Client: The target is a (2Fe-2S) ferredoxin domain-containing protein, and its site mixes aromatic rings with charged and polar side chains. How does an 83-residue minibinder cover the greasy parts while compensating polar groups for the water they lose?

The target sequence: MLKFPAPFPDAIFVCTFERPAGHPKPCCGKRGGPELRQQLKQMVEERGLMGQVRIFQSGCIGGCEQGPMAVRYPKGELMMGITPDDLGDILDSMADGADGQG

The starting binder: GPSRELRIQNEAFDKVDNVLNKSPSDWSKLEAIAREFGVDEESRAELRRLQRDYVASGGSPQAKYNFMMVLSAAVKRALAAAQ

Predicted structure:
């Protein structure tokens, strides 16, 4: 049996879904999701993690009242109520798994 | 700083991610990006099927992840072939 590192790094899908103006339900687009995504992308580059972690956009994944929301892959882990202070810990947990976990 | 390969792959990912987020049914935009980054014909056919899966899923993160995996490998091959 031959084993190789996964060819594609872990991904974080950050919810940036925005509801029309005046909609009564909350959305990640108005609770800081887009800003969180931008900050995550900057941190990934600054930390030299672009080969290990990629940041993408997501539409609504449910629970925007608990937002900002994200999901990581391939693990499939949902993250809710993310603050800027959480981002370092999130990236540290993902970088630990990058060097050969399939 | 990130390697040239990683910067080029990240540029391709950003362009594709924006199209899939805003205009997921627009294969012509996705194909144009894939060609810009040298993605071979066979991989573009696979990306077309994955784009259809993404649309059918309602934009699920899993379907986008699958698309990005194929895109990543194809861009890497295109960069290696250009040496």
């Amino acid at each position: 049996m031959l084993k190789f590192p996964a060819p594609f790094p872990d991904a974080i899908f950050v919810c940036t879904f925005e509801r029309p103006a005046g909609h009564p339900k909350p959305c990640c687009g108005k609770r800081g999701g887009p800003e969180l995504r931008q900050q995550l992308k900057q941190m990934v580059e600054e930390r030299g993690l672009m080969g290990q972690v990629r940041i993408f956009q997501s539409g609504c994944i449910g629970g925007c009242e608990q937002g900002p929301m994200a999901v990581r892959y391939p693990k499939g882990e949902l993250m809710m109520g993310i603050t800027p202070d959480d981002l370092g810990d999130i990236l540290d947990s993902m970088a630990d798994g990058a060097d050969g976990q399939g | 700083g990130p390697s040239r390969e990683l910067r080029i792959q990240n540029e391709a990912f950003d362009k594709v991610d924006n199209v899939l987020n805003k205009s997921p049914s627009d294969w012509s935009k996705l194909e144009a990006i894939a060609r810009e980054f040298g993605v071979d014909e066979e991989s573009r056919a696979e990306l077309r099927r994955l784009q259809r899966d993404y649309v059918a899923s309602g934009g699920s993160p899993q379907a986008k992840y699958n698309f990005m995996m194929v895109l990543s490998a194809a861009v890497k091959r295109a960069l290696a072939a250009a040496q």

Consultant: It starts by using two helices. Binder helix 1 runs past target Arg37, Lys41, Met50 and the strand carrying Arg54, Phe56 and Gln57. Binder helix 4 lies against target Phe8, Phe13 and Tyr73. All structures and changes in binding here come from computation, not measurement.

Client: True or false: compared with the starting baseline, D14Y changes binding very little.

Consultant: False; predicted binding deteriorates sharply. Binder Asp14, on helix 1, forms a salt bridge with target Lys41. Tyrosine removes the charge and adds bulk, either of which could be costly. The mutant has no reliable bound arrangement, so its contacts are unknown.

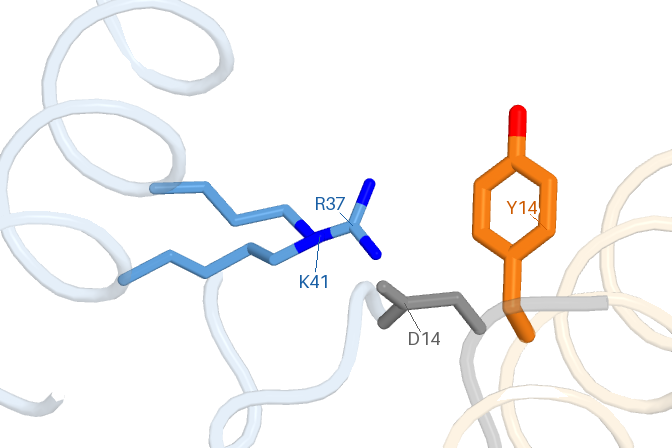
D14Y near target Arg37 and Lys41, with the old side chain gray, the new one orange and target residues blue. Only one of the repeated predictions is pictured each time, with dashes for its possible hydrogen bonds; the text goes by what most predictions agree on, which may be fewer bonds.

Client: Up, down, or flat: binding after N18D?

Consultant: Flat, by prediction. On binder helix 1, Asp18 keeps the hydrogen bond that asparagine makes to target Gln57 and adds a salt bridge to target Arg37. Perhaps the cost of stripping water from the charges cancels the gain. The baseline keeps Asn18.

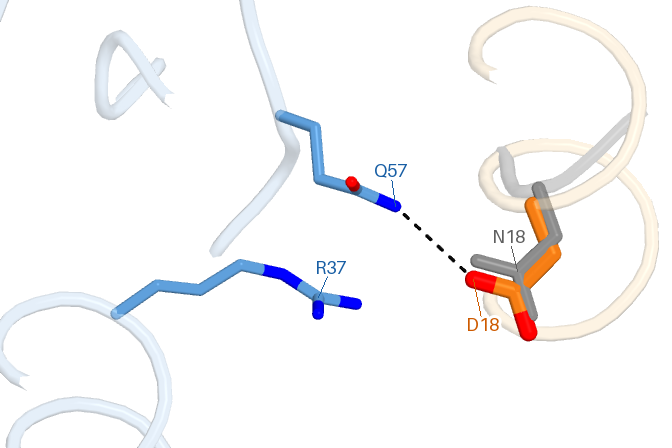
N18D beside target Arg37 and Gln57.

Client: Evaluate F13Y: better binder, worse binder, or equivalent?

Consultant: Equivalent in the model. The binder's own Phe13, on helix 1, rests against target Phe8, Arg54 and Phe56, and tyrosine does likewise. The hydroxyl finds no evident partner, and binder Leu6 loses touch with target Met50. The substitution is not kept.

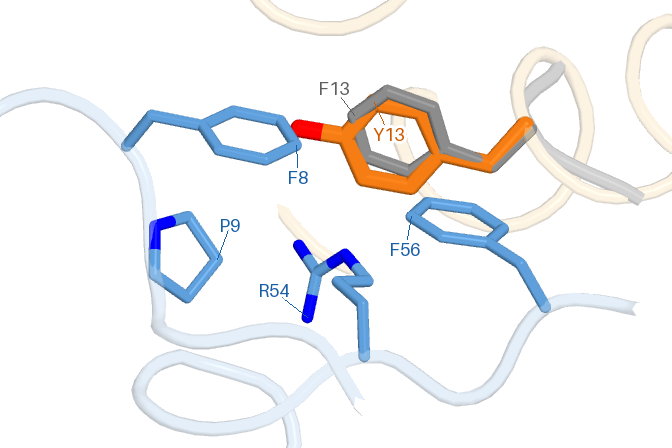
F13Y among target Phe8, Arg54 and Phe56.

Client: True or false: D17F with M69V leaves binding much as it is.

Consultant: False; computed binding is far worse, with no dependable placement of the binder. Its Asp17, on helix 1, pairs with target Arg37, touches target Phe56 and Gln57, and hydrogen-bonds to the latter's backbone. Its Met69, on helix 4, meets target Phe8. Losing the aspartate's polar network is a plausible cause, but this mutant cannot separate the substitutions.

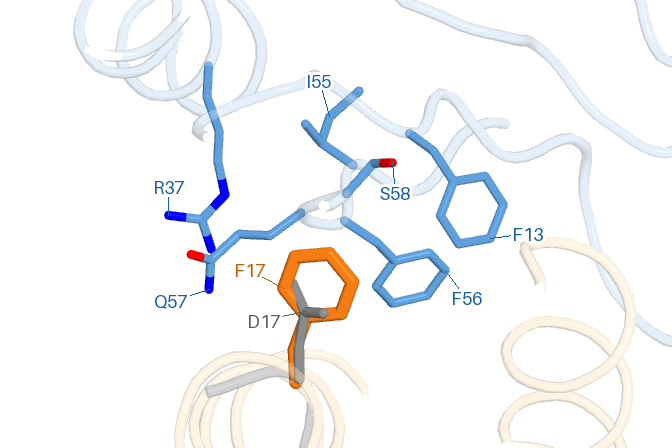
D17F laid onto the earlier pose, near target Arg37, Phe56 and Gln57.

Client: Does E46K send binding up, down, or nowhere?

Consultant: Predicted binding is flat. Neither glutamate nor lysine at this position on binder helix 3 holds a steady contact with the target, which probably explains why reversing the charge matters so little. Glu46 stays.

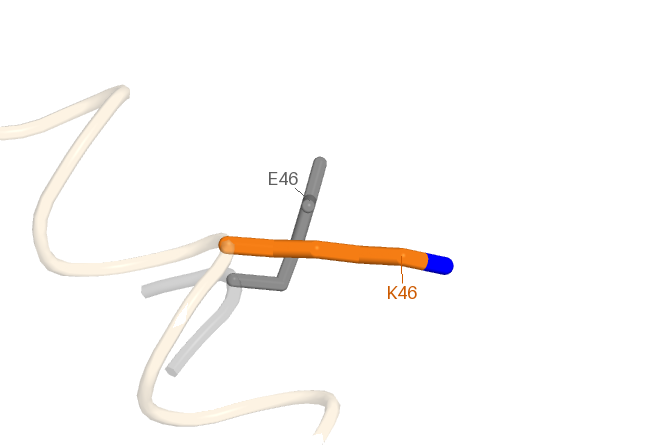
E46K, with no target residue close enough to draw.

Client: Is the D17S mutant better, worse, or equivalent?

Consultant: A far worse binder, the model says, and one it cannot place with confidence. Serine is polar but short and neutral, so it presumably cannot engage both target Arg37 and the target Gln57 backbone as aspartate does. Changing binder Asp17 alone is enough for a large loss.

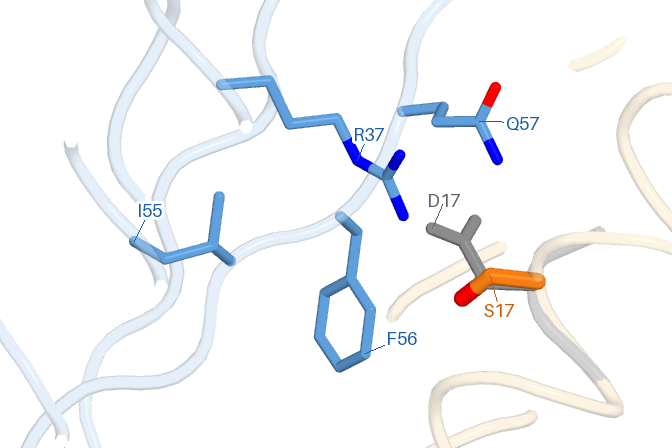
D17S laid onto the earlier pose, near target Arg37, Phe56 and Gln57.

Client: True or false: F13D makes little difference.

Consultant: False; predicted binding improves greatly, and this mutant becomes the baseline. Binder Asp13 gives up the ring's contact with target Phe8, still touches target Phe56, and forms a salt bridge with target Arg54. Pairing with that arginine seems worth more than laying phenylalanine or tyrosine against it.

Other contacts shift too. Binder Asn10 gains a hydrogen bond to target Lys41, and binder Glu42 and Glu46 reach target Leu2. Binder Pro2, Leu6 and Met68 let go of target Met50, Gly51 and Phe8, respectively.

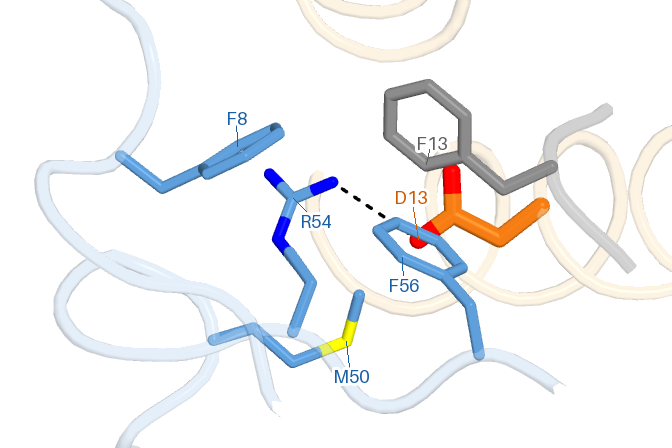
F13D among target Phe8, Met50, Arg54 and Phe56.

Client: Up, down, or flat after K64T on that baseline?

Consultant: Down, in the prediction. Binder Lys64, on helix 4, lies against target Phe13 and hydrogen-bonds to the backbone of target Gln57. Threonine keeps the ring contact but appears too short for the bond. Binder Asn10 and Asn18 also lose hydrogen bonds, and a new one from binder Gln9 to target Arg54 evidently does not compensate.

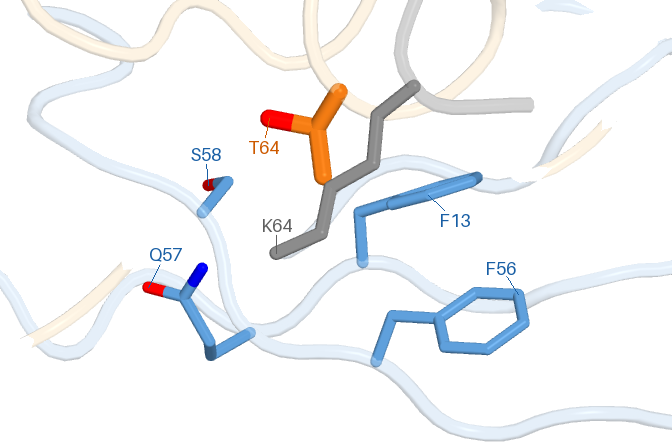
K64T beside target Phe13 and Gln57.

Client: How do you rate D17I: better, worse, or equivalent?

Consultant: Far worse in computed binding, with no trustworthy bound structure. Isoleucine offers hydrophobic surface, but its side chain can make neither the salt bridge nor the hydrogen bond of binder Asp17. Packing alone seems insufficient here.

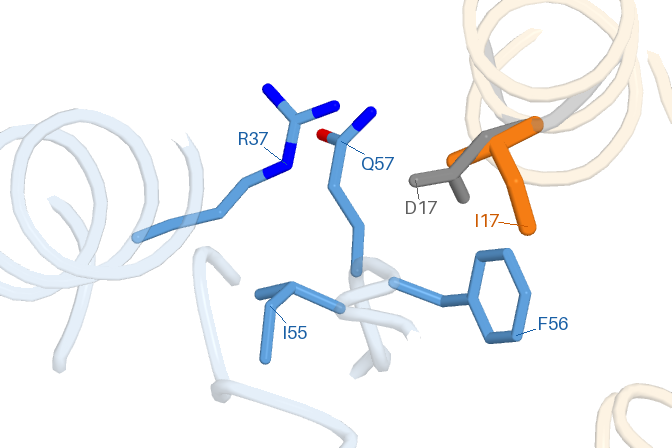
D17I laid onto the earlier pose, near target Arg37, Phe56 and Gln57.

Client: True or false: N21Q hardly alters binding.

Consultant: True, as modelled. Binder Asn21, on helix 1, hydrogen-bonds to target Gln57. The longer glutamine still rests on that residue but bonds to target Thr16 and the backbone of target Ser58 instead. Meanwhile, binder Asn10 and Asp14 lose links to target Lys41 and Arg37, respectively. It looks like an even trade, and Asn21 stays.

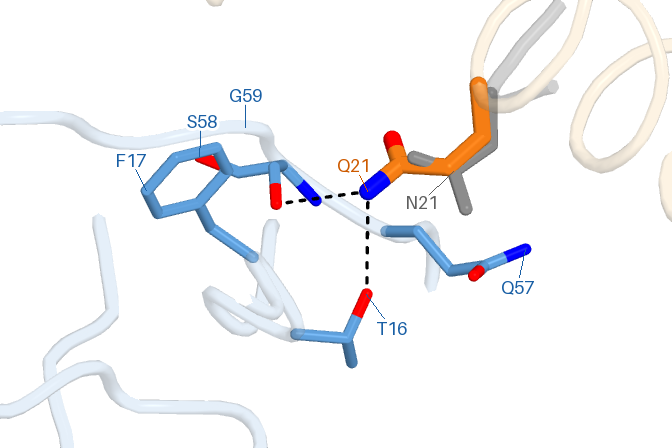
N21Q near target Thr16, Gln57 and Ser58.

Client: Which way does binding go with N21Y plus A73V?

Consultant: Steeply down, by prediction. Binder Tyr21 makes hydrogen bonds to target Thr16 and the backbone there and at Phe17. On binder helix 4, however, Val73 loses alanine's contacts with target Phe4 and Pro7. The bridge from binder Asp14 to target Arg37 and the helix 3 contacts with target Leu2 also go. Added bulk may shift the binder, but neither substitution can be blamed alone.

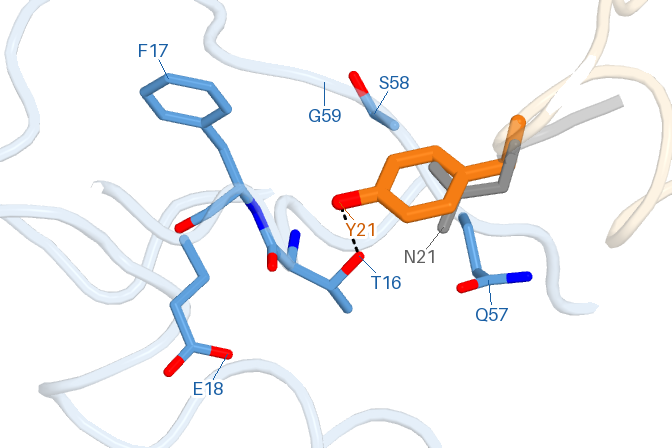
N21Y near target Thr16, Phe17, Gln57 and Ser58.

Client: Evaluate D17T together with Q62I.

Consultant: A much worse binder is predicted, and its position on the target is uncertain. Threonine lacks the charge that binder Asp17 offers target Arg37, so the loss fits the other replacements there. Binder Gln62, on helix 4, touches target Tyr73 in the baseline, and replacing it may also contribute.

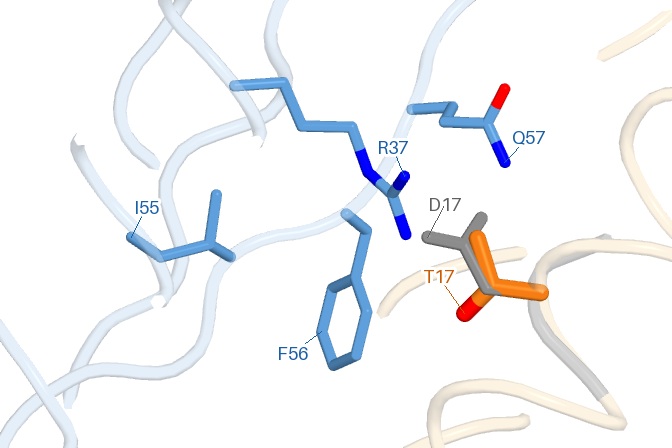
D17T laid onto the earlier pose, near target Arg37, Phe56 and Gln57.

Client: True or false: combining N21Q with R77K changes binding very little.

Consultant: False; modelled binding deteriorates. Binder Gln21 makes the same contacts as before, while Lys77, on binder helix 4, loses arginine's glancing touch on target Phe4. Since N21Q alone is neutral, suspicion falls on R77K or the combination, though so faint a contact hardly explains the loss.

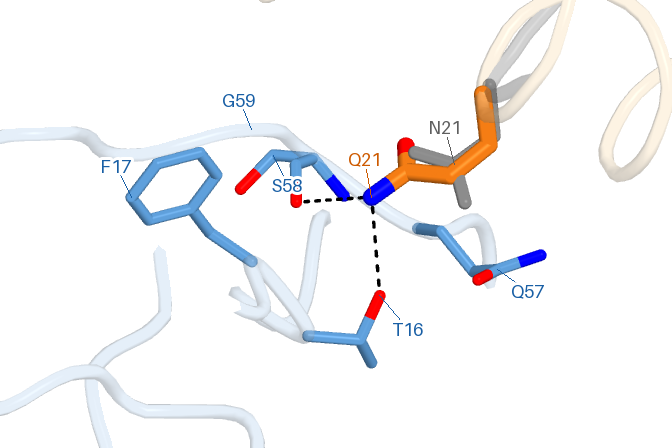
N21Q beside target Thr16, Gln57 and Ser58.

Client: Up, down, or flat for N10G with D13Y?

Consultant: Down, as computed. Binder Tyr13 touches target Arg54 and Phe56 but cannot form the salt bridge. Binder Gly10 gives up asparagine's hydrogen bonds to target Lys41 and Glu45 and its packing against target Met50. Glycine also tends to loosen helices, so either substitution could hurt.

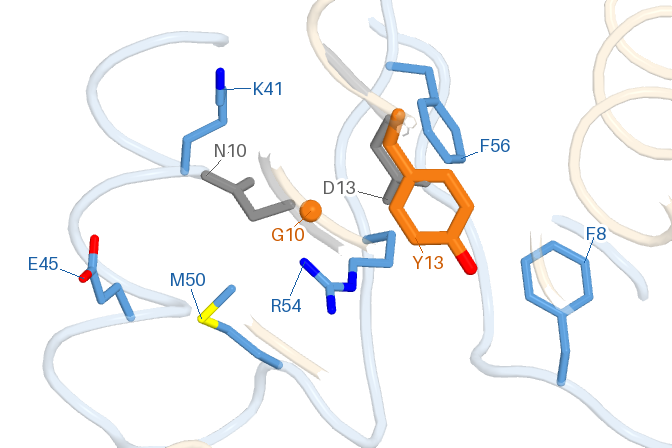
N10G and D13Y near target Lys41, Glu45, Met50, Arg54 and Phe56.

Client: Better, worse, or equivalent with D14L and D17Q?

Consultant: Far worse by prediction, with no convincing docked arrangement. The binder loses both carboxylates facing target Arg37 and Lys41. Glutamine can still form hydrogen bonds, but neither it nor leucine supplies a negative charge. That probably matters, although their shares of the loss are unknown.

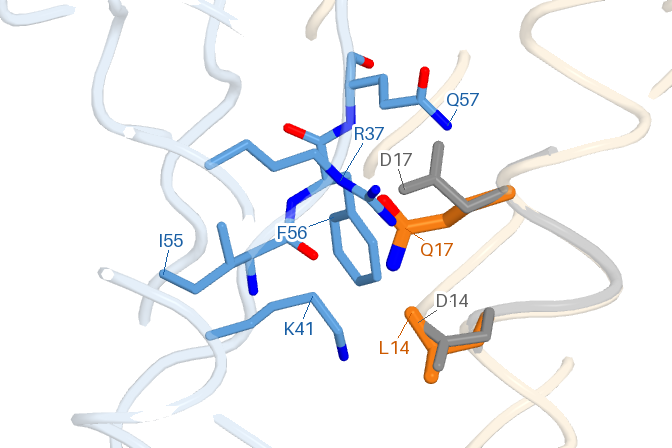
D14L and D17Q laid onto the earlier pose, near target Arg37, Lys41 and Gln57.

Client: True or false: P61V with Y65F has little effect.

Consultant: False; predicted binding improves, and both substitutions join F13D in the baseline. On binder helix 4, Val61 keeps proline's contacts with target Phe13 and Tyr73 but not Val71. Binder Phe65 loses tyrosine's hydrogen bond to the target Pro9 backbone, stays among target Phe8, Ala11, Phe13, Tyr73 and Pro74, and also touches Asp10. This largely nonpolar pocket may prefer a ring without a hydroxyl, or valine may suit the helix. The credit belongs to the pair.

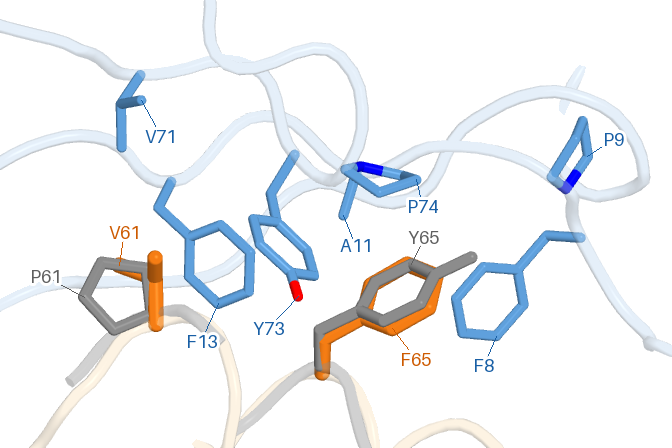
P61V and Y65F among target Phe8, Ala11, Phe13, Val71 and Tyr73.

Client: From there, is binding up, down, or flat with V61I and S72L?

Consultant: Down, the model says. Binder Ile61 reaches target Val71. Binder Leu72, also on helix 4, adds contact with target Phe8 but forfeits serine's hydrogen bond to target Arg54, and binder Phe65 slips off target Asp10. The extra packing may not repay the lost bond.

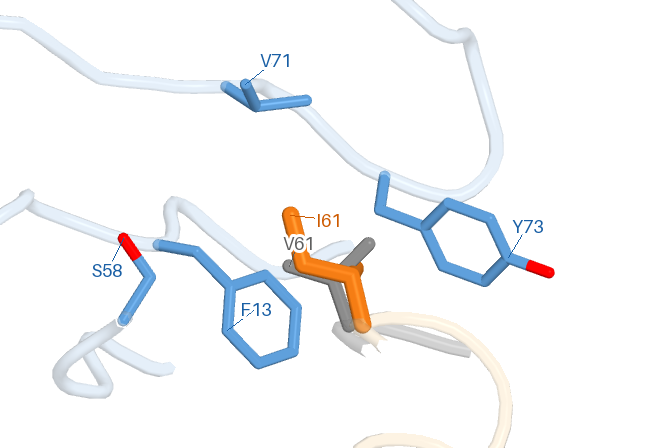
V61I near target Phe13, Val71 and Tyr73.

Client: Evaluate V61I by itself.

Consultant: Equivalent in predicted binding, so Val61 stays. Isoleucine again adds target Val71 to the contacts with target Phe13 and Tyr73, without evident benefit. This points to S72L as the liability in the double mutant, at least alongside binder Ile61.

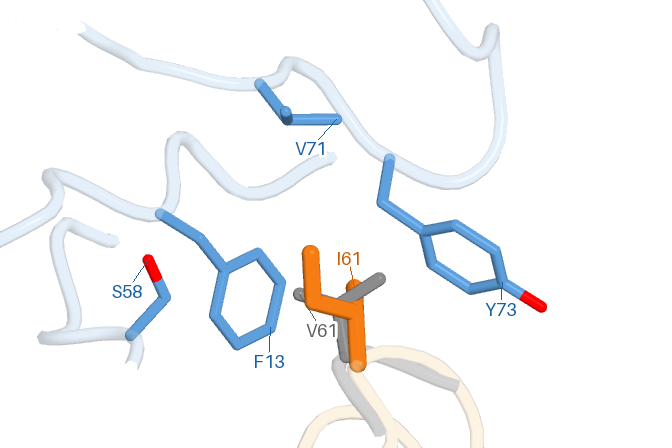
V61I beside target Phe13, Ser58, Val71 and Tyr73.

Client: True or false: M69R changes binding very little.

Consultant: True, according to the prediction. Binder Met69 lies along target Ala6, Pro7 and Phe8. Arginine drops the first contact, keeps the other two and hydrogen-bonds to the target Phe8 backbone. Its hydrocarbon stem probably stands in for methionine. The baseline is unchanged.

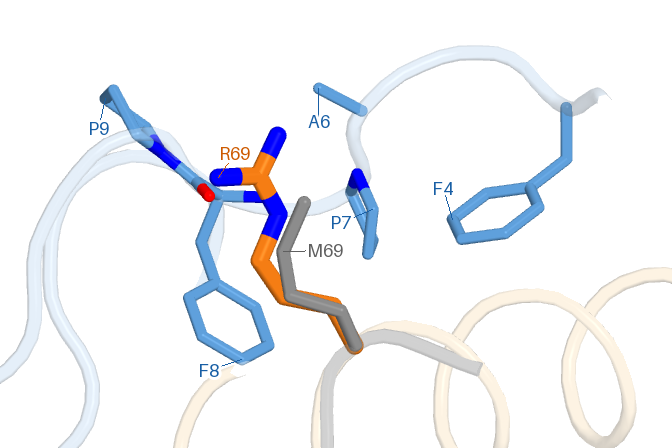
M69R along target Ala6, Pro7 and Phe8.

Client: Which design comes out best overall?

Consultant: The one carrying F13D, P61V and Y65F. It is predicted to bind far better than the start, with a confidently modelled interface.

Its sequence: GPSRELRIQNEADDKVDNVLNKSPSDWSKLEAIAREFGVDEESRAELRRLQRDYVASGGSVQAKFNFMMVLSAAVKRALAAAQ

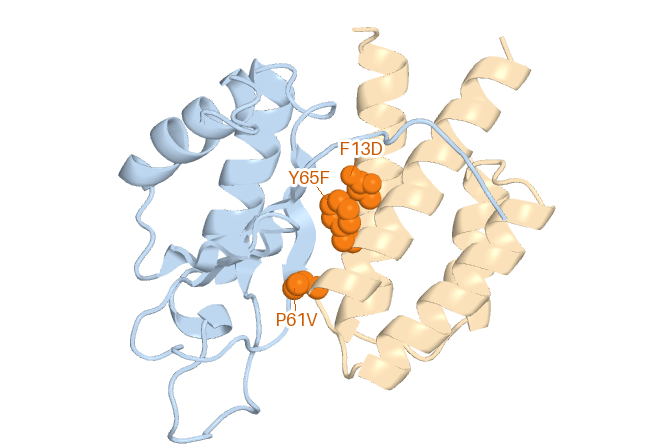
The whole final complex, with the target pale blue, the binder pale orange and side chains that differ from the start as orange spheres.

Client: So what does this target want from a binder?

Consultant: On binder helix 1, the predictions favor aspartates at 13, 14 and 17, facing target Arg54, Lys41 and Arg37. Every mutant that replaces binder Asp14 or Asp17 fares far worse, and aspartate beats an aromatic ring at 13. Placement matters, since another acid at binder position 18 adds nothing.

On binder helix 4, they favor Val61 with Phe65 against the aromatic patch of target Phe8, Phe13 and Tyr73, plus a long lysine at binder position 64 to reach the target Gln57 backbone. Taken singly, isoleucine at 61, arginine at 69 and glutamine at 21 are tolerated in the binder.

Above all, avoid losing the three aspartates, and avoid shortening binder Lys64. On the less direct evidence of double mutants, the predictions also favor keeping binder Asn10 and Arg77, leaving Ser72 and Ala73 small, and avoiding a bulky ring at 21.